The target was an N-acetyltransferase from Alistipes.

Target sequence: MEKPTDTAIRPLHETELPAASALAGRVFAEFEAPEYSPEGIGAFLRFAAPETLAAQHRNGSMQSWGAFRQGTLIGIITLTRRSHLCLLFVEKACHRQGIARALFSALRDHCRTAPDTPRITVNSSPYAVEAYRRLGFRATGGERTVDGIRFTPMEYLFI

Starting minibinder: DEEIVEKGNKLYDELEELLKSGKITKKEAKRIADDTFRKLDEEHPFNYDLIDEGYEKVIKMIDSFPDQ

The two are predicted to dock like this:
Amino acid sequence: MEKPTDTAIRPLHETELPAASALAGRVFAEFEAPEYSPEGIGAFLRFAAPETLAAQHRNGSMQSWGAFRQGTLIGIITLTRRSHLCLLFVEKACHRQGIARALFSALRDHCRTAPDTPRITVNSSPYAVEAYRRLGFRATGGERTVDGIRFTPMEYLFI
Amino acid sequence: DEEIVEKGNKLYDELEELLKSGKITKKEAKRIADDTFRKLDEEHPFNYDLIDEGYEKVIKMIDSFPDQ
């Protein structure tokens, strides 16, 4: 098991977003896509396309952090400027090593620099609900399906 | 989605009127905008670019008012 100190967490540069998109696509395809309709899968892929992520990064509507191990991107987390968590993915081989928690800690620390931010929200896939609960999120409603996307709305309250 | 645009435009008009009349502060208007657009993120997964367009218009309008 690799030690946490061997993993660097930092904001992503725009030039790293194609790698982030590829990582998201790989992990999504294995763990989340089976719970979505073809329409929902298409919606995710359009949202997570490298060009789409790059545009949102450039205009300031999204900010991403990456987890790096020996220079290789192994995890990502992305926050909208409305404090909505819209991407959290870790390479399968790197699961259960505290990487998701480290990524969330960086995102949470960022949110604390904005004193009017009362919460972080997420639309959790059915697969990820327990992982978000362990990070301190709680469900704000029951599971829903919208446009072929199954999710549970959840929130993290500061303090 | 037409619902996202419609709700964003309605909120813009409502907050602008309340700010002009002095019935709310800029801080209150921003809180209402944040809450409304977060609900849109919940209701319309993966539509974050369209939602952000509406959000940015509302925030810019709020910021155009005097600090009062």

All structures and binding effects here were computed, not observed.

## Candidate 1: E42Y + E43L

The binder's E42, in helix 2, made a backbone hydrogen bond to target N123 and packed on P153; its neighbor E43 only grazed target R144 and V146. The predicted outcome was a loss of binding. Y42 reached target R144 and F151 but gave up N123, while L43 stayed peripheral. Losing that hydrogen bond may have mattered, though neither change was tested alone.

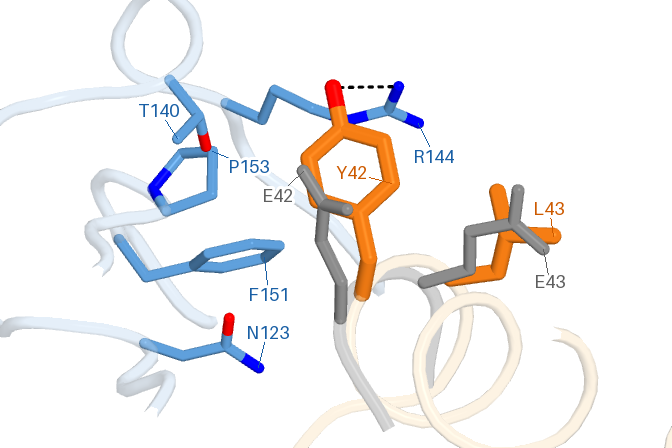
E42Y + E43L near target N123, R144, F151 and P153, with old side chains gray, new ones orange and target residues blue. Each close-up shows one of several predicted models, with close polar atoms joined by dashes; the description keeps to bonds found in a majority of the models.

## Candidate 2: D52E

In binder helix 3, D52 lay against target S61 and formed salt bridges with R81 and R82. Honestly, the mutant looked like a wash in the prediction. E52 kept all three partners, so the site apparently tolerated a longer acid. The working design stayed as it was.

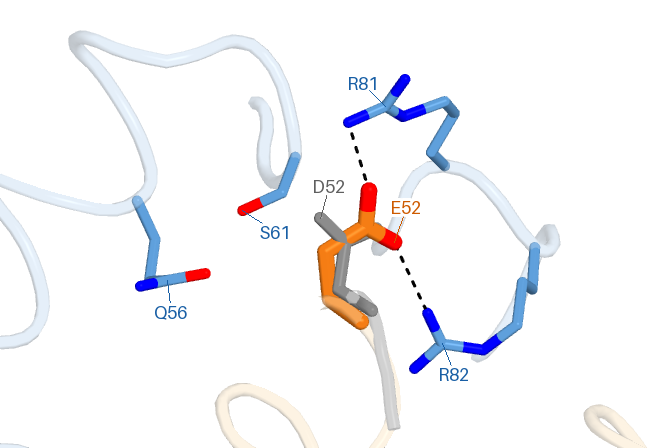
D52E beside target S61, R81 and R82.

## Candidate 3: Y48Q + E56A

Both changes fell in helix 3. Y48 nestled among target F47, M62, H84 and C86, hydrogen bonding to H84, and E56 paired with target R81. Against the target, this variant showed a loss in predicted affinity. Q48 retained only target F47, A56 lost the salt bridge, and the binder shifted. Either loss could have been responsible.

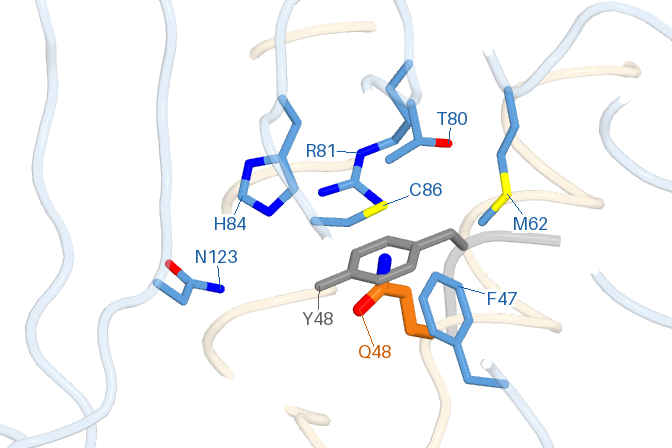
Y48Q among target F47, M62, H84 and C86.

## Candidate 4: R38K

R38, in helix 2, hydrogen bonded to the backbone of target R82 and rested on T121. Given lysine here, the binder was expected to bind worse. K38 kept both contacts but brought its charge close to target R119, and binder E42 lost its hydrogen bond to target N123. Repulsion and that lost bond were plausible causes.

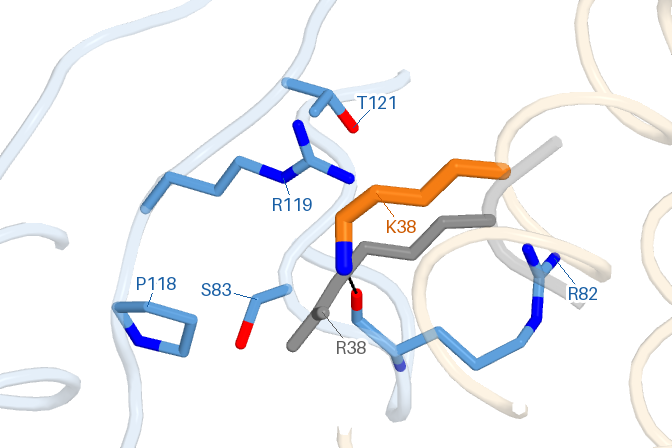
R38K near target R82, R119 and T121.

## Candidate 5: F46V

From the loop between helices 2 and 3, F46 reached target Y36, A43, F44, F47 and I149. Relative to the working design, F46V was predicted to be severely detrimental. Valine touched only A43 and I149 of these, losing all three aromatic partners. It was probably too small to fill this hydrophobic pocket.

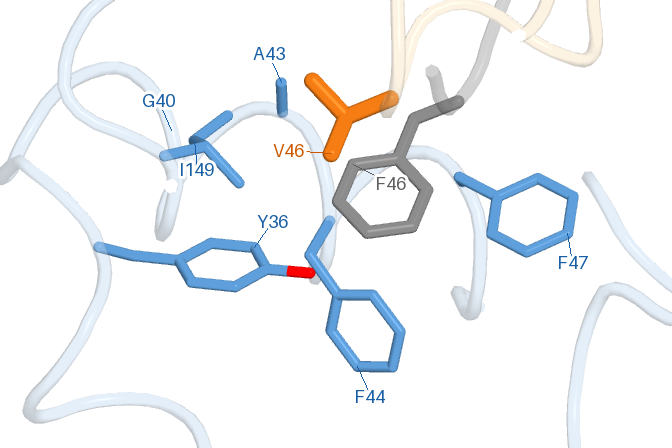
F46V amid target Y36, A43, F44, F47 and I149.

## Candidate 6: Y48L

This change removed the ring that contacted target F47, M62, H84 and C86. The computed outcome was weaker binding. Leucine held target F47 and C86 but lost M62 and H84, suggesting that a smaller hydrophobe could not replace tyrosine's reach and hydrogen bond.

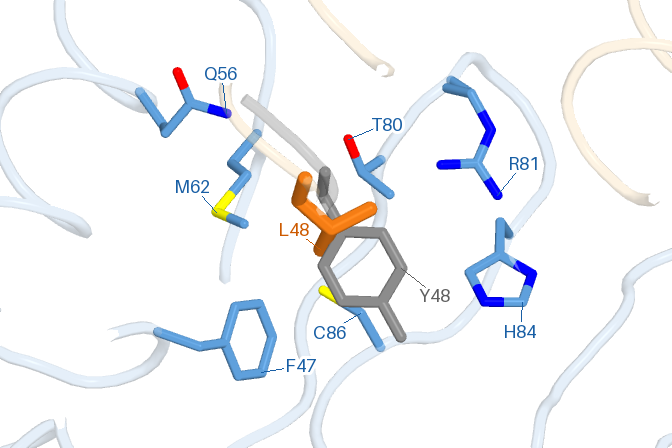
Y48L with target F47, M62, H84 and C86.

## Candidate 7: F37D

F37, in helix 2, leaned on target R82. In the model, the mutant looked like a step backward. D37 kept that contact and added a salt bridge, while binder P45 traded target V146 for N123. The contacts did not clearly explain the loss.

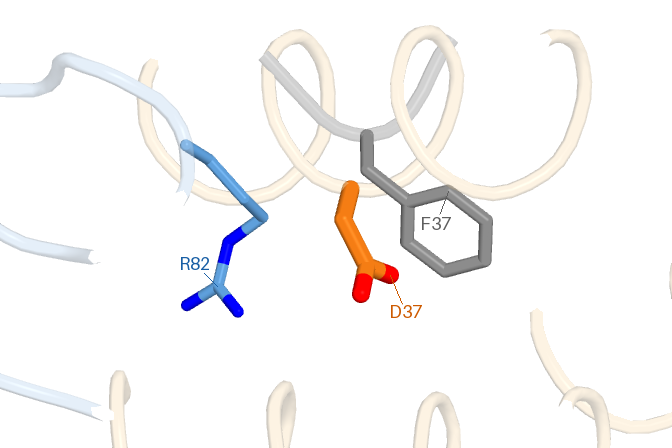
F37D next to target R82.

## Candidate 8: Y48D

An acid replaced the tyrosine lying against target F47, M62, H84 and C86. Predicted affinity was about unchanged, and the working design was retained. D48 kept only target F47 from that group but formed a salt bridge with R81, and binder D34 paired with target R82. These charge pairs may have offset the lost packing.

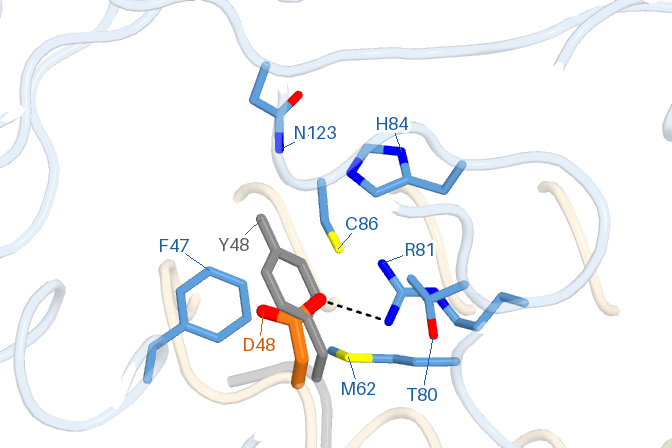
Y48D near target F47, R81 and H84.

## Candidate 9: D41G

D41, in helix 2, had a salt bridge with target R82, packing against H84 and a backbone hydrogen bond to N123. With glycine here, the binder was expected to bind far worse. G41 merely brushed N123. The likely cost was those lost interactions, perhaps compounded by glycine's tendency to loosen helices.

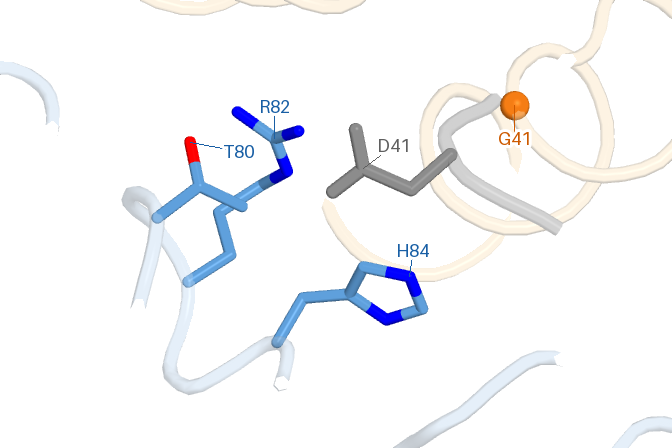
D41G beside target T80, R82 and H84.

## Candidate 10: R38Y + Y48H

R38 had bonded to the backbone of target R82, and Y48 to target H84. The pair was predicted to be strongly detrimental. Y38 kept only its packing on target T121. H48 contacted target F47, T80 and C86 and gained a backbone hydrogen bond with R82, but lost M62 and H84. The damage could have come from either site.

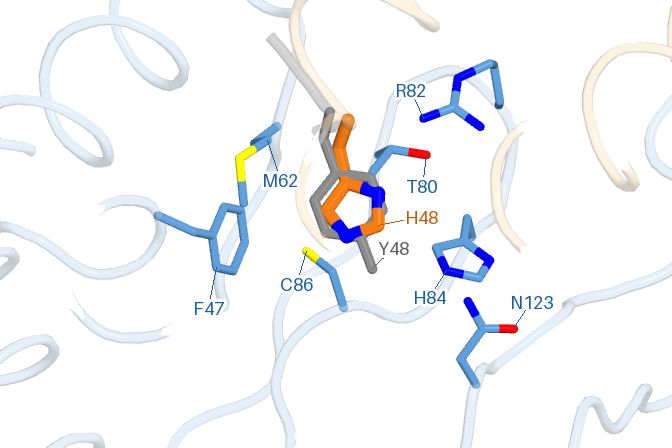
Y48H among target F47, T80, R82, H84 and C86.

## Candidate 11: E42Q

E42 touched target P153 and bonded to N123 through a backbone hydrogen bond. The predicted outcome was a gain in binding. Q42 kept that bond, added another to target N123, bonded to the backbones of V122 and M154, and packed on T121. An amide can donate hydrogen bonds as well as accept them, which probably suited these exposed strands. E42Q entered the working design.

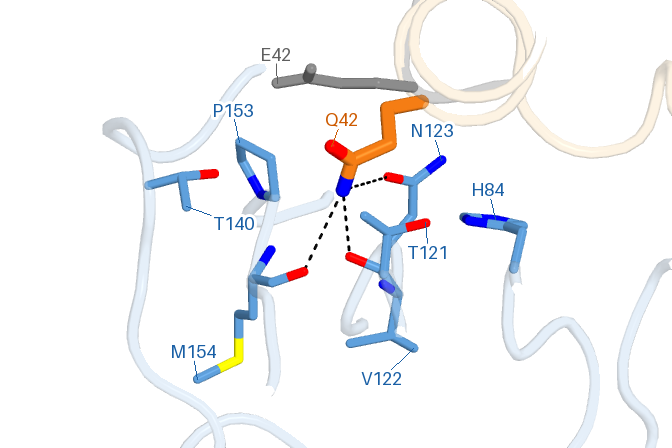
E42Q against target T121, V122, N123 and M154.

## Candidate 12: E43P + Y55F

E43 scarcely reached target R144 and V146, while Y55, in helix 3, lay on target R81 and R82. The mutant looked like a large step backward in the prediction. No reliable bound arrangement emerged, so contacts offered no explanation. Proline may have distorted helix 2, but the missing tyrosine hydroxyl could not be excluded.

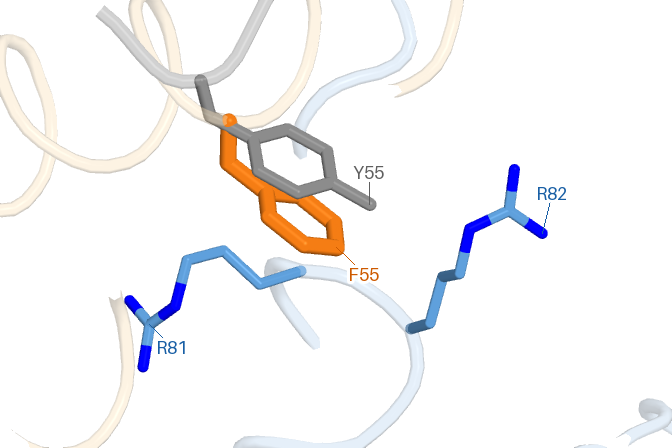
Y55F beside target R81 and R82.

## Candidate 13: F37E + Y55D

Acids replaced two rings: F37, which rested on target R82, and Y55, which rested on R81 and R82. The variant showed a large loss in computed affinity. The binder could not be placed with confidence. Opposite charge alone apparently did not replace aromatic packing on these arginines.

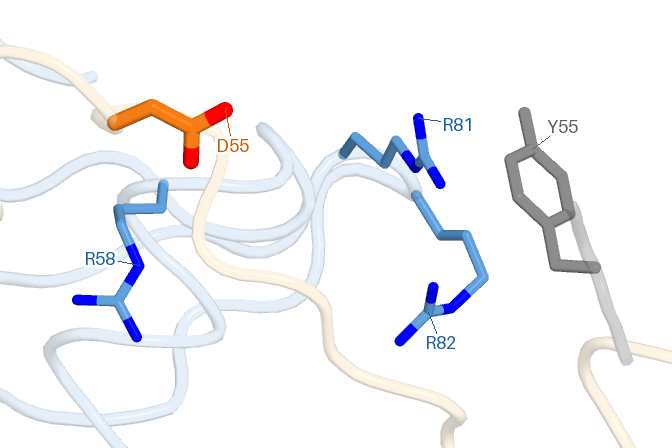
Y55D, overlaid on the earlier design's pose, near target R58, R81 and R82.

## Candidate 14: Q42A + D52I

Q42 hydrogen bonded to target V122, N123 and M154, and D52 paired with target R81 and R82. Given both changes, the binder was expected to bind much more weakly. Its position on the target became uncertain. Neither new side chain could hydrogen bond, a plausible cause at either site.

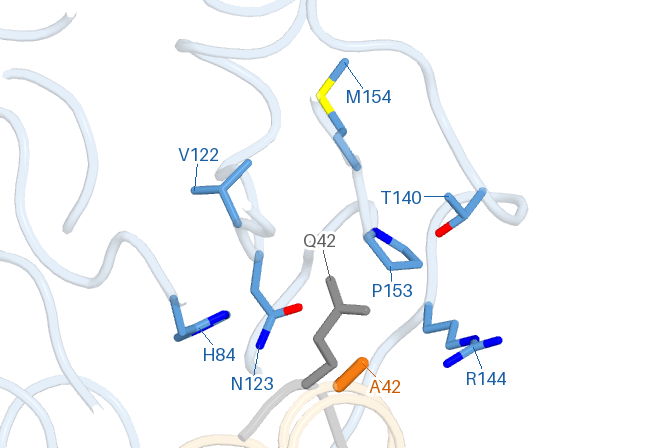
Q42A near target V122, N123 and M154.

## Candidate 15: D41P + E43R

D41 engaged target R82, H84 and N123, whereas E43 sat at the fringe near target R144 and V146. Relative to the working design, the pair was predicted to be highly detrimental. No trustworthy complex was obtained. Proline removed the acid and may have bent helix 2, and R43 might have repelled target R144.

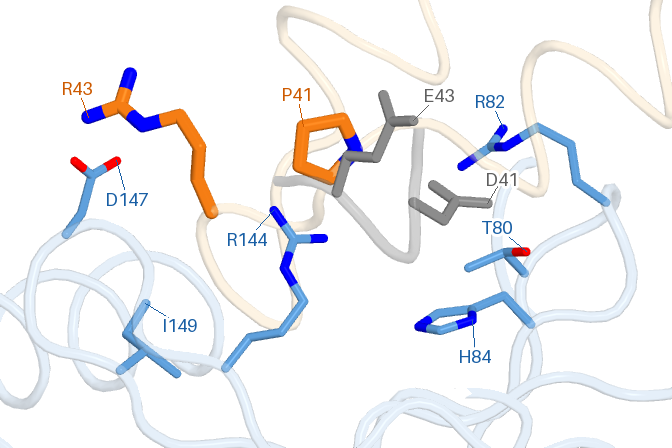
D41P + E43R, overlaid on the earlier design's pose, near target R82, H84 and R144.

## Candidate 16: K27R + Y48I

K27, in helix 2, hardly met target D116; Y48 now contacted target T80 as well as F47, M62, H84 and C86. The modelled outcome was a large loss of binding. R27 formed a salt bridge with target D116, but I48 kept only F47, and binder Q42 lost its bonds to target N123. Those losses probably outweighed the new charge pair.

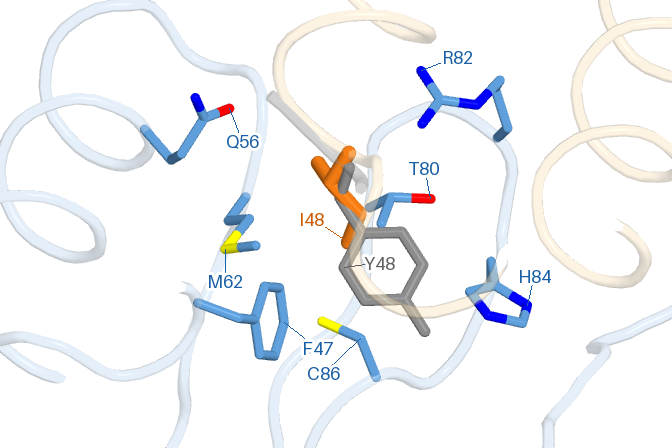
Y48I among target F47, M62, T80, H84 and C86.

## Candidate 17: F37A + Y48K

F37 packed against target R82, and Y48 occupied the patch around target F47 and H84. Honestly, the prediction looked like a major step backward. The binder shifted, leaving A37 just grazing target R81. K48 touched target F47, T80 and C86 but not M62 or H84. Losing both rings was a likely cause, and lysine may also have been unwelcome near the target's arginines.

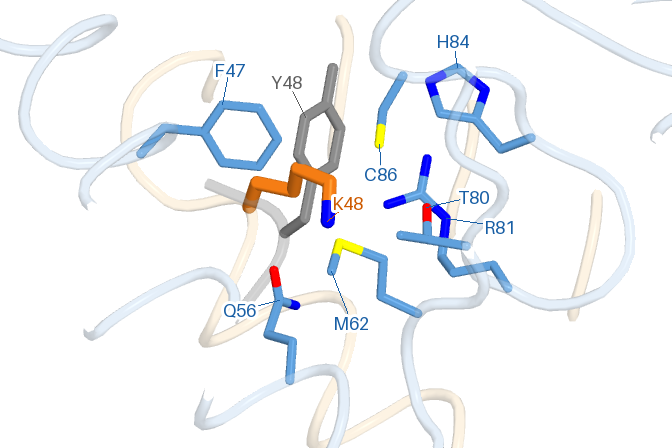
Y48K with target F47, T80, R81, H84 and C86.

## Candidate 18: N47K + D52N

The binder's loop residue N47 had no lasting target contact; D52 touched target S61 and paired with R81 and R82. This variant showed a gain in predicted affinity. K47 also lacked a stable partner, while N52 exchanged the salt bridges for hydrogen bonds to target Q56, T80 and R81. Binder D41 now paired with target R81, and D34 with R82. This rearranged network may explain the gain, although neither change was isolated. Both were kept.

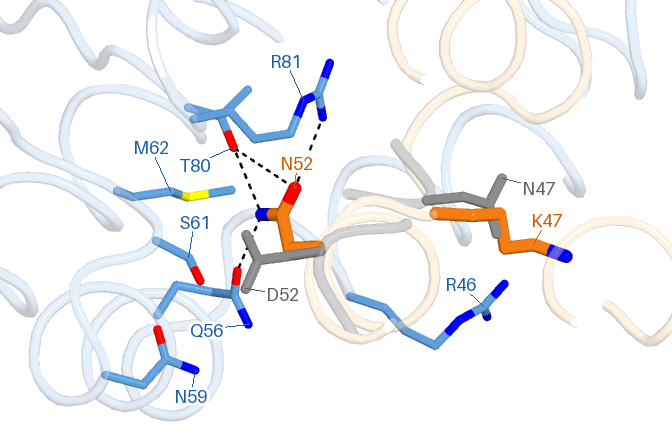
N47K + D52N near target Q56, S61, T80 and R81.

## The resulting design

The best design carried E42Q + N47K + D52N and was predicted to bind far better than the start, with a confidently modelled interface.

Final sequence: DEEIVEKGNKLYDELEELLKSGKITKKEAKRIADDTFRKLDQEHPFKYDLINEGYEKVIKMIDSFPDQ

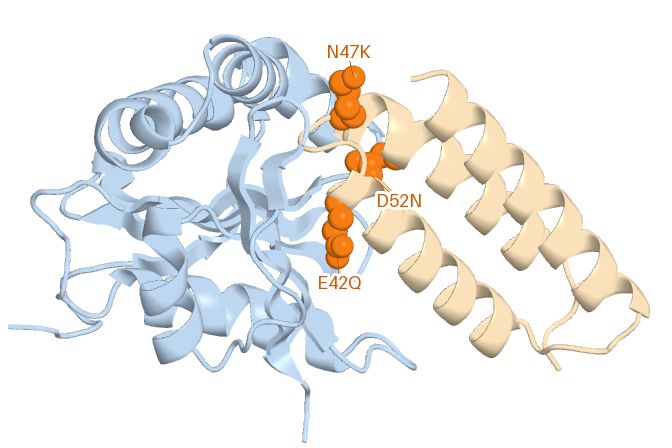
The final complex, with the target pale blue, the binder pale orange and the changed side chains as orange spheres.

## What the target favors

The predictions favored a large aromatic at binder position 46, filling the pocket of target Y36, A43, F44, F47 and I149, with binder P45 covering target V146, I149 and F151. At position 48, tyrosine combined broad packing with a hydrogen bond to target H84; only aspartate held level, possibly through target R81.

Around target R81 and R82, the favored binder offered acids at 34 and 41 and rings at 37 and 55, though 55 was never changed alone. Arginine was preferred to lysine at 38.

Amides were favored at 42 and, alongside K47, at 52. Q42's partners were less certain, since in the final model it contacted target R144, F151 and P153 instead of N123.

The predictions argued against shrinking F46, glycine at 41, aliphatic replacements at 48 and, more tentatively, prolines in helix 2. An added salt bridge was no guarantee of better predicted binding.